Sidechain by sidechain: a minibinder for an Amycolatopsis protein

The target is a pyridoxamine 5'-phosphate oxidase family protein from Amycolatopsis: MKPHRPRELTREEALRCLASVRVGRLVYTHQALPAIRPVHHVVDDGEVLIRGHAGSALLPALDTVVAYEADSVSGDDRIGWSVTVTGVARRLDGTDLGERLRQWANGDAGYVIWIHPELVTGFGAAEENGTA

The starting design is a minibinder of 65 residues: MTKEELLELFKYKRNKHLIKAAVPVIKLNMNSPKVSEEVRKKYKEQLEEIKEFFKKYYGEDDLDF

A model of the two together, with the target as the first chain:
Amino acid sequence: MKPHRPRELTREEALRCLASVRVGRLVYTHQALPAIRPVHHVVDDGEVLIRGHAGSALLPALDTVVAYEADSVSGDDRIGWSVTVTGVARRLDGTDLGERLRQWANGDAGYVIWIHPELVTGFGAAEENGTA
Amino acid sequence: MTKEELLELFKYKRNKHLIKAAVPVIKLNMNSPKVSEEVRKKYKEQLEEIKEFFKKYYGEDDLDF
Repeated sequence: MKPHRPRELTREEALRCLASVRVGRLVYTHQALPAIRPVHHVVDDGEVLIRGHAGSALLPALDTVVAYEADSVSGDDRIGWSVTVTGVARRLDGTDLGERLRQWANGDAGYVIWIHPELVTGFGAAEENGTA
Repeated sequence: MTKEELLELFKYKRNKHLIKAAVPVIKLNMNSPKVSEEVRKKYKEQLEEIKEFFKKYYGEDDLDF
């Protein structure tokens, strides 16, 4: 095995990597076509929480199977790690949110998309690429 | 996704894992009992387009779609 090879991350490692960034890409289906949207997230107690967009763009993802992917990139195509979680996207809104999440999601008018990570995969980059 | 959106994704090798994650999402959702046969056909067309783009832009021909 060569030093600094990418390896499969454990669930815990992958979720820590996911928690270390604030933006990822939600993969869902809309009107018979796949859609991929950049979104803001946090990881809270092992759960992925995505800030709802204003408008209706993310609503078709609710109650469907989605994937959520984030990676580390250092200004070009170098990848430190890549993490994907798969699960059903559920809506959380003002009555189900703590105060901090409510603020983050634009108060009572906002919503949060909750994904319990049913499947978690991740790959880490070799250290020689300056894993970020 | 439109063809233009797919082309943008395939420009970067880093998107390979993201696109691979999209395949099971499409498959699971297309097999939902809520999906009409016409909608299922559109999902199948999208999967074939993704397969063709993997071959064309990543050189991969053996994908488990």

The site lies mostly on the target's β-strands. It combines hydrophobic residues, including V27, P34, I36, V65 and A67, with polar T29 and charged R25, E69 and D71. All structures and binding outcomes here come from computer prediction, not from measurement. The starting design, which cannot be placed reliably on the target, serves as the first running best.

1. The first candidate combines V25E and Q46L, and predicted affinity falls. The mutations put a charge on the binder's second helix and remove a polar group from its third. Neither design has a dependable pose, so contacts cannot explain the drop.

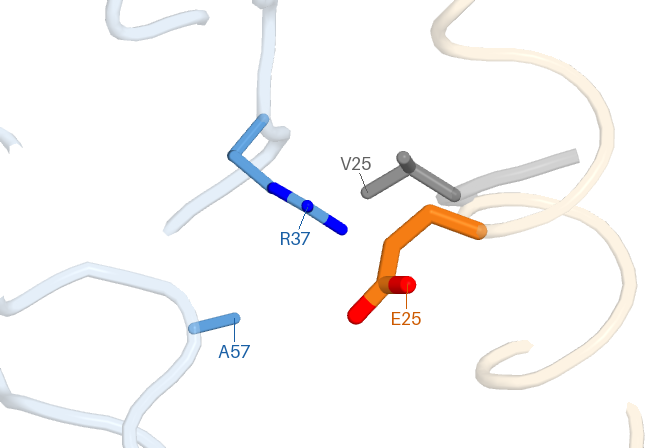
V25E near target R37 and A57, with the old binder laid onto the new pose, the old side chain in gray, the new one in orange and target residues in blue. Here and below, any dashes link polar atoms that lie close in one sampled model; only those that persist from model to model count as bonds in the text.

2. With N15E and N29M, predicted affinity falls. Two asparagines on binder helix 2 give way to an acid and a flexible hydrophobic side chain. The binder's placement remains uncertain, and the effects of the two cannot be separated.

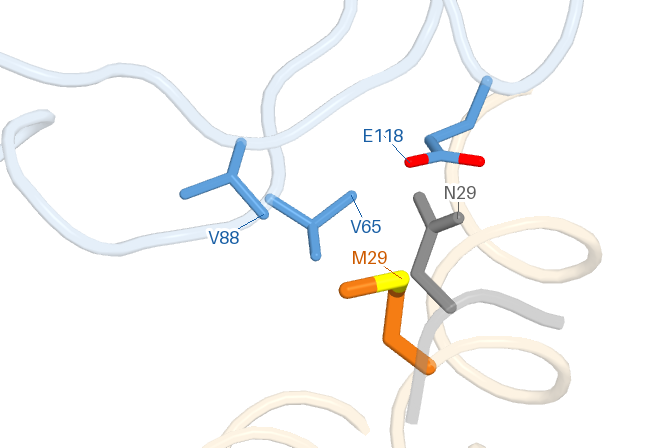
N29M near target V65, V88 and E118, with the old binder laid onto the new pose.

3. L18Y, V25A and I26E together lower predicted affinity. Of these three hydrophobic residues on helix 2, one becomes aromatic, one smaller and one charged. That may erode a useful nonpolar surface, but there is no trustworthy pose to confirm it.

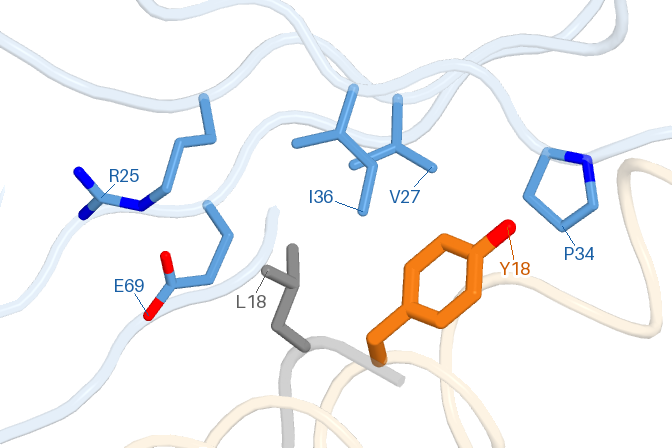
L18Y with target R25, V27, P34, I36 and E69.

4. Y43D comes alone, and predicted affinity falls. Helix 3 trades a large aromatic ring for a short acid. With the binder still unsettled on the target, the loss cannot be traced to a particular contact.

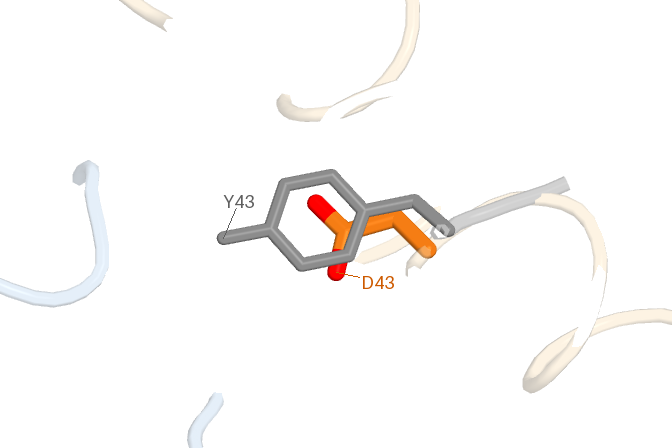
Y43D, with the old binder laid onto the new pose and no target residue near enough to draw.

5. With A22V, predicted affinity rises. The binder now takes a well-defined pose, in which the new valine on helix 2 rests against target V27 and P34. Its two extra methyl groups plausibly fill space on this nonpolar patch that alanine leaves empty. This candidate becomes the running best.

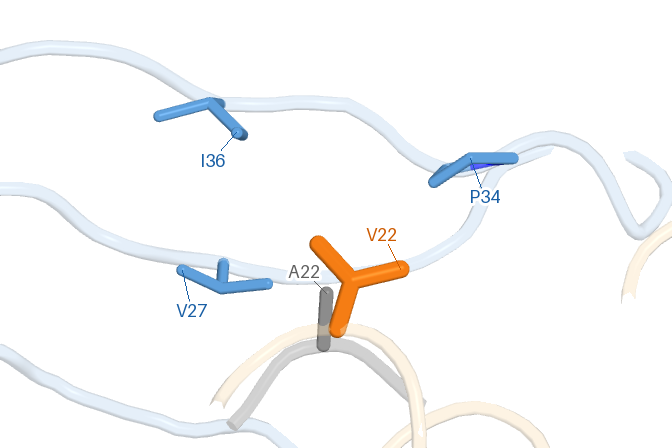
A22V with target V27, P34 and I36.

6. Pairing L18Q with N29T makes predicted affinity fall sharply. In the running best, binder L18 lies against target R25 and I36, while binder N29 touches target V65 and hydrogen-bonds to its backbone. The candidate has no reliable pose. Glutamine may be too polar for the first job and threonine too short for the second, though either mutation could account for the loss.

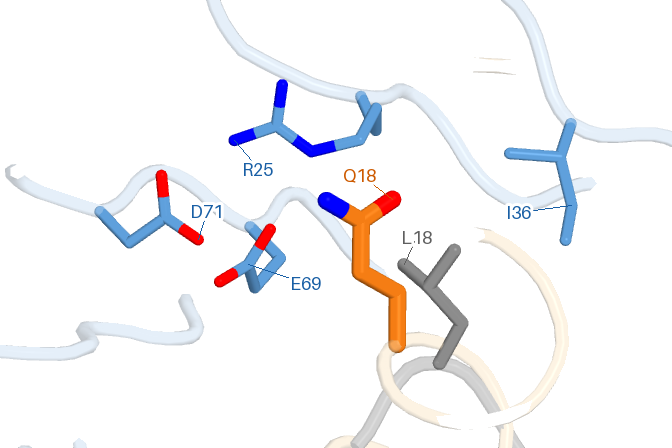
L18Q with target R25, I36, E69 and D71.

7. H17P, D61E and L63S arrive together, and predicted affinity rises. On helix 2, H17 hydrogen-bonds to target E69 and D71. Proline gives up those bonds and meets target F123, while binder N15 gains a hydrogen bond to target R25. Binder loop positions 61 and 63 make no lasting target contact before or after. The rigid proline may adjust the start of the helix, but its effect is not isolated. All three mutations are carried forward.

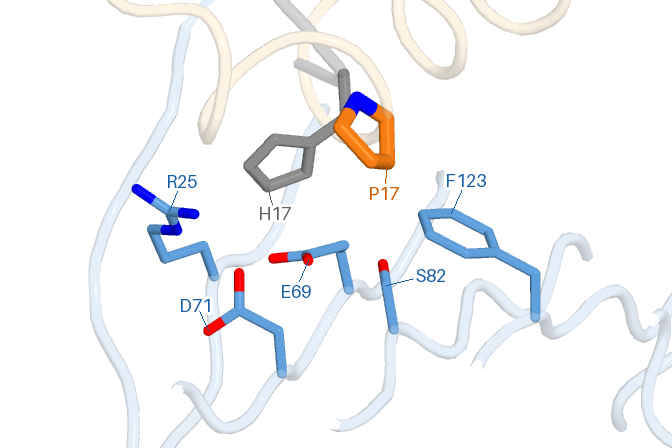
H17P with target R25, E69, D71, S82 and F123.

8. Under R14Q, N29I and Q46Y, predicted affinity falls steeply. Beforehand, binder R14 grazes target D71 and I79, N29 bonds to the backbone of target V65, and Q46 leans on target L33. Afterwards the pose is unresolved. An isoleucine side chain cannot make asparagine's hydrogen bond, which is one possible cause alongside the lost charge and the added ring.

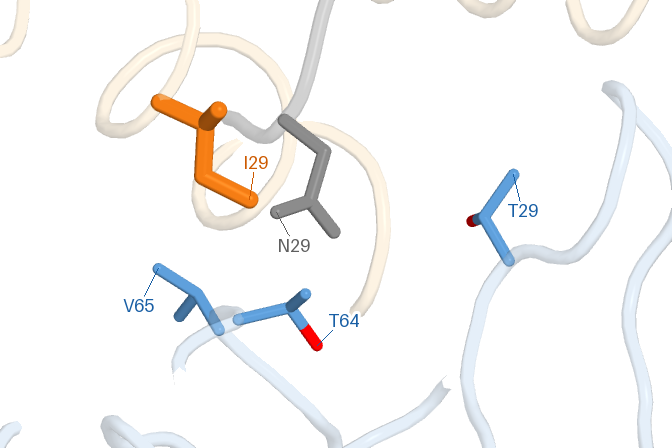
N29I with target T29, T64 and V65.

9. The single mutation Y43F lowers predicted affinity. Both rings sit against target T29 and A32, but only tyrosine has the hydroxyl that hydrogen-bonds to T29. A new contact between binder V25 and target V27 does not make up the difference. Since the ring keeps its packing partners, the comparison suggests that the hydrogen bond itself is valuable.

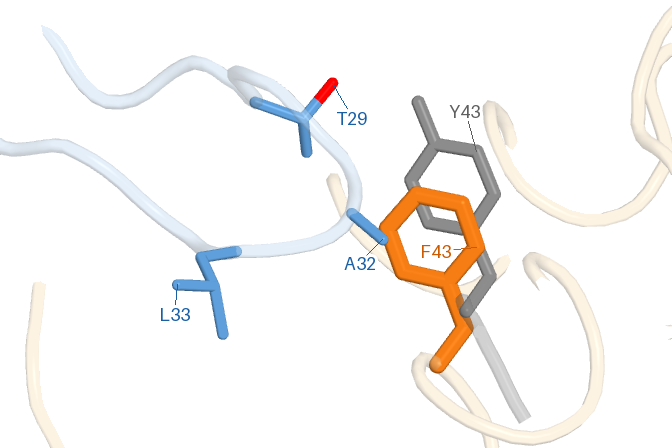
Y43F with target T29, A32 and L33.

10. This candidate carries V22I, N29H and D64P, and predicted affinity falls a long way. The binder loses its defined placement. Isoleucine may crowd the spot where valine meets target V27 and P34, and histidine may fit poorly against the backbone of target V65. Binder D64 is a loop residue with no stable target contact, although a proline there could affect the binder's own shape.

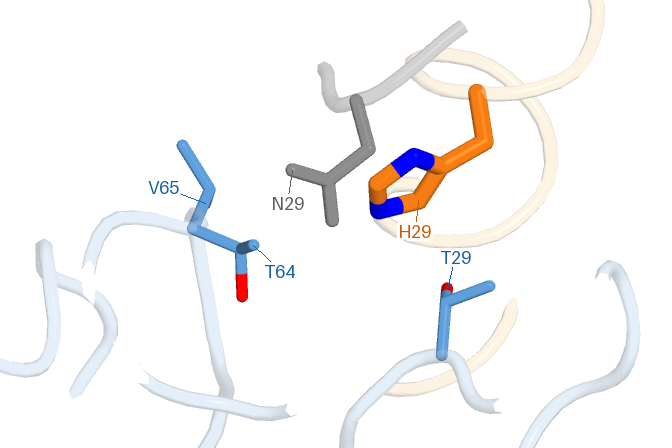
N29H with target T29, T64 and V65.

11. V25W on its own brings a large fall in predicted affinity. The valine on helix 2 nestles against target Y28, V66 and A67, whereas tryptophan keeps only A67. The pose shifts, separating binder L6 from target P34 and binder L28 from target V65, and breaking the hydrogen bond from binder N29 to the V65 backbone. The indole ring appears too bulky for this space, and the cost spreads well beyond one residue.

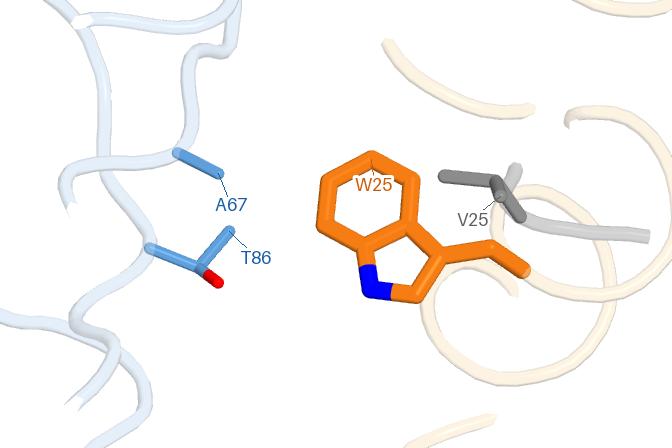
V25W near target A67 and T86, with the old binder laid onto the new pose.

12. With L18N, V25Y and N29S, predicted affinity falls heavily. No dependable pose remains. In the running best, binder L18 contacts target R25, I36 and E69, while V25 and N29 cover the target strand from V65 to A67. Lost hydrophobic surface at 18, crowding at 25 and shorter reach at 29 could each contribute.

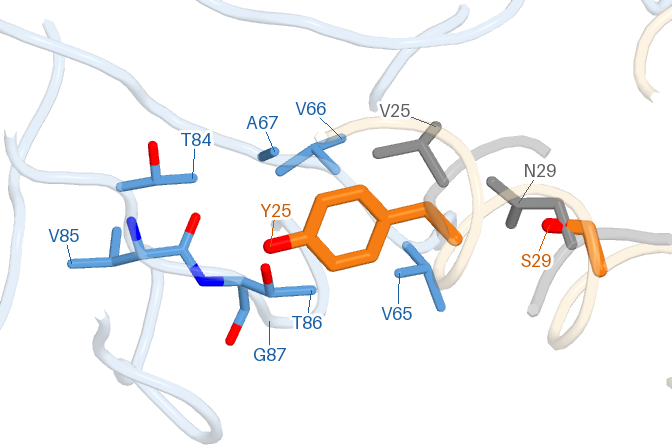
V25Y and N29S near target V65, V66, A67 and T84 to G87, with the candidate laid onto the earlier design's pose.

13. N15E, V22M and N29S send predicted affinity sharply down. The binder adopts a different pose. Its residue 15 exchanges a hydrogen bond to target R25 for contact with P34 and I36. Methionine at 22 keeps target V27 but leaves P34 for V65, V66, A67 and T86, and serine at 29 finds no steady partner. A residue can touch more of the target while the design as a whole fares worse.

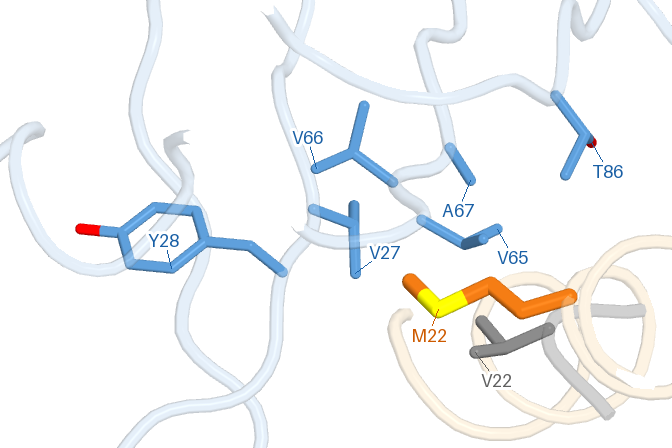
V22M near target V27, Y28, V65, V66, A67 and T86, with the old binder laid onto the new pose.

14. F10A and K44E go in together, and predicted affinity rises strongly. Neither position, on helices 1 and 3 respectively, holds a steady target contact before or after. Elsewhere, binder M1 settles against target P34 and forms a backbone-to-backbone hydrogen bond with it. Binder L6 leaves target P34, V22 loses target V27, and R14 approaches the similarly charged target R25. The benefit is probably indirect, perhaps a change in how the helices sit, and the contacts do not reveal which mutation is responsible. Both join the running best.

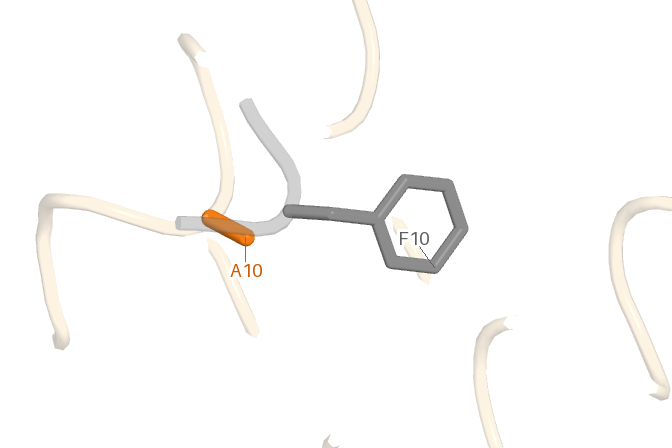
F10A, with no target residue near enough to draw.

15. Combining N29H, M30K and V39D makes predicted affinity fall steeply. The pose changes, and histidine at 29 contacts target V88 and hydrogen-bonds to E118, in place of asparagine's bond to the V65 backbone. Binder position 39, on helix 3, loses its faint contact with target A32. Position 30 has no regular partner on the target in either form.

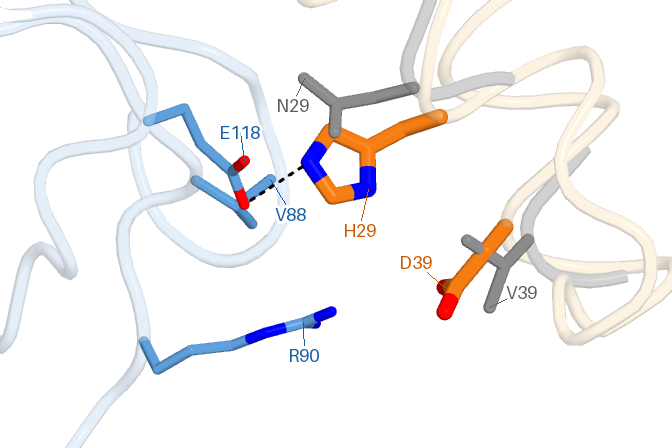
N29H and V39D with target V88, R90 and E118, the old binder laid onto the new pose.

16. With just N29H and V39D, predicted affinity falls. Again the pose differs, binder H29 pairs with target V88 and E118, and D39 makes no lasting contact. The drop is smaller than in the previous candidate, suggesting that M30K adds harm in that setting, for reasons its contacts do not show. The new bond to E118 seems a poor substitute for the one to V65, though V39D may share the blame.

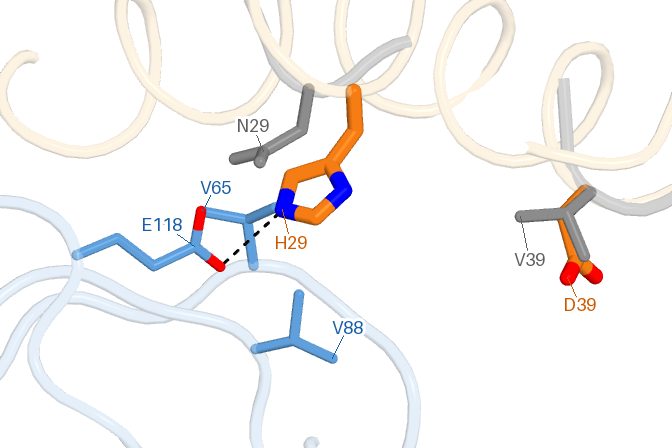
N29H and V39D with target V65, V88 and E118, the old binder laid onto the new pose.

The best design overall is candidate 14, which carries F10A, H17P, A22V, K44E, D61E and L63S. Its interface is modelled with confidence, and its predicted affinity is far above that of the starting design.

Its sequence is: MTKEELLELAKYKRNKPLIKAVVPVIKLNMNSPKVSEEVRKKYEEQLEEIKEFFKKYYGEEDSDF

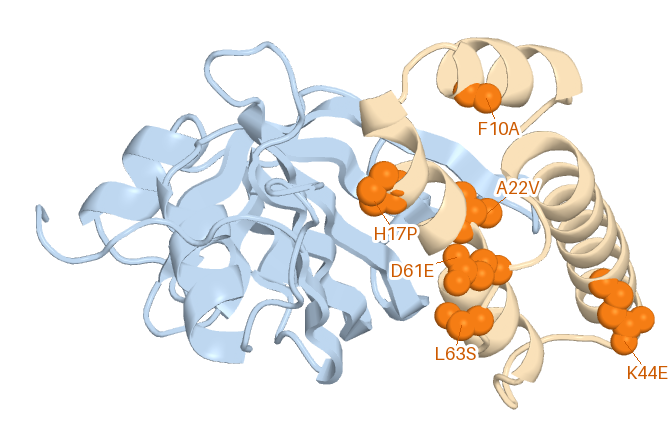
The final complex, with the target in pale blue, the binder in pale orange and side chains that differ from the start as orange spheres.

Against this target, the predictions favor a helix that lays modestly sized hydrophobic side chains across the strands. Binder L18 meets target R25, I36 and E69, binder V22 and I26 cover target P34, and binder V25 fits against target V27, Y28, V66 and A67, with L28 on target V65. Size appears to matter: valine does better than alanine at 22 and much better than tryptophan at 25.

Around that core, the predictions favor well-placed polar groups. Binder N29 bonds to the backbone of target V65, the Y43 hydroxyl to target T29, N15 to target R25 and the M1 backbone to target P34, while binder R14 forms a salt bridge with target D71. Binder P17 and Q46 add contacts with target S82 and with L33 and P34, respectively. The case for tyrosine at 43 is the most direct. Every candidate that replaces N29 also does worse, although none changes it alone.

Positions away from the interface are worth exploring, since the F10A and K44E pair brings a large predicted gain. At the interface itself, the predictions argue against a bulky ring at 25 and against losing the hydroxyl at 43. More tentatively, they argue against polar replacements for L18, side chains larger than valine at 22, and giving up the asparagine at 29.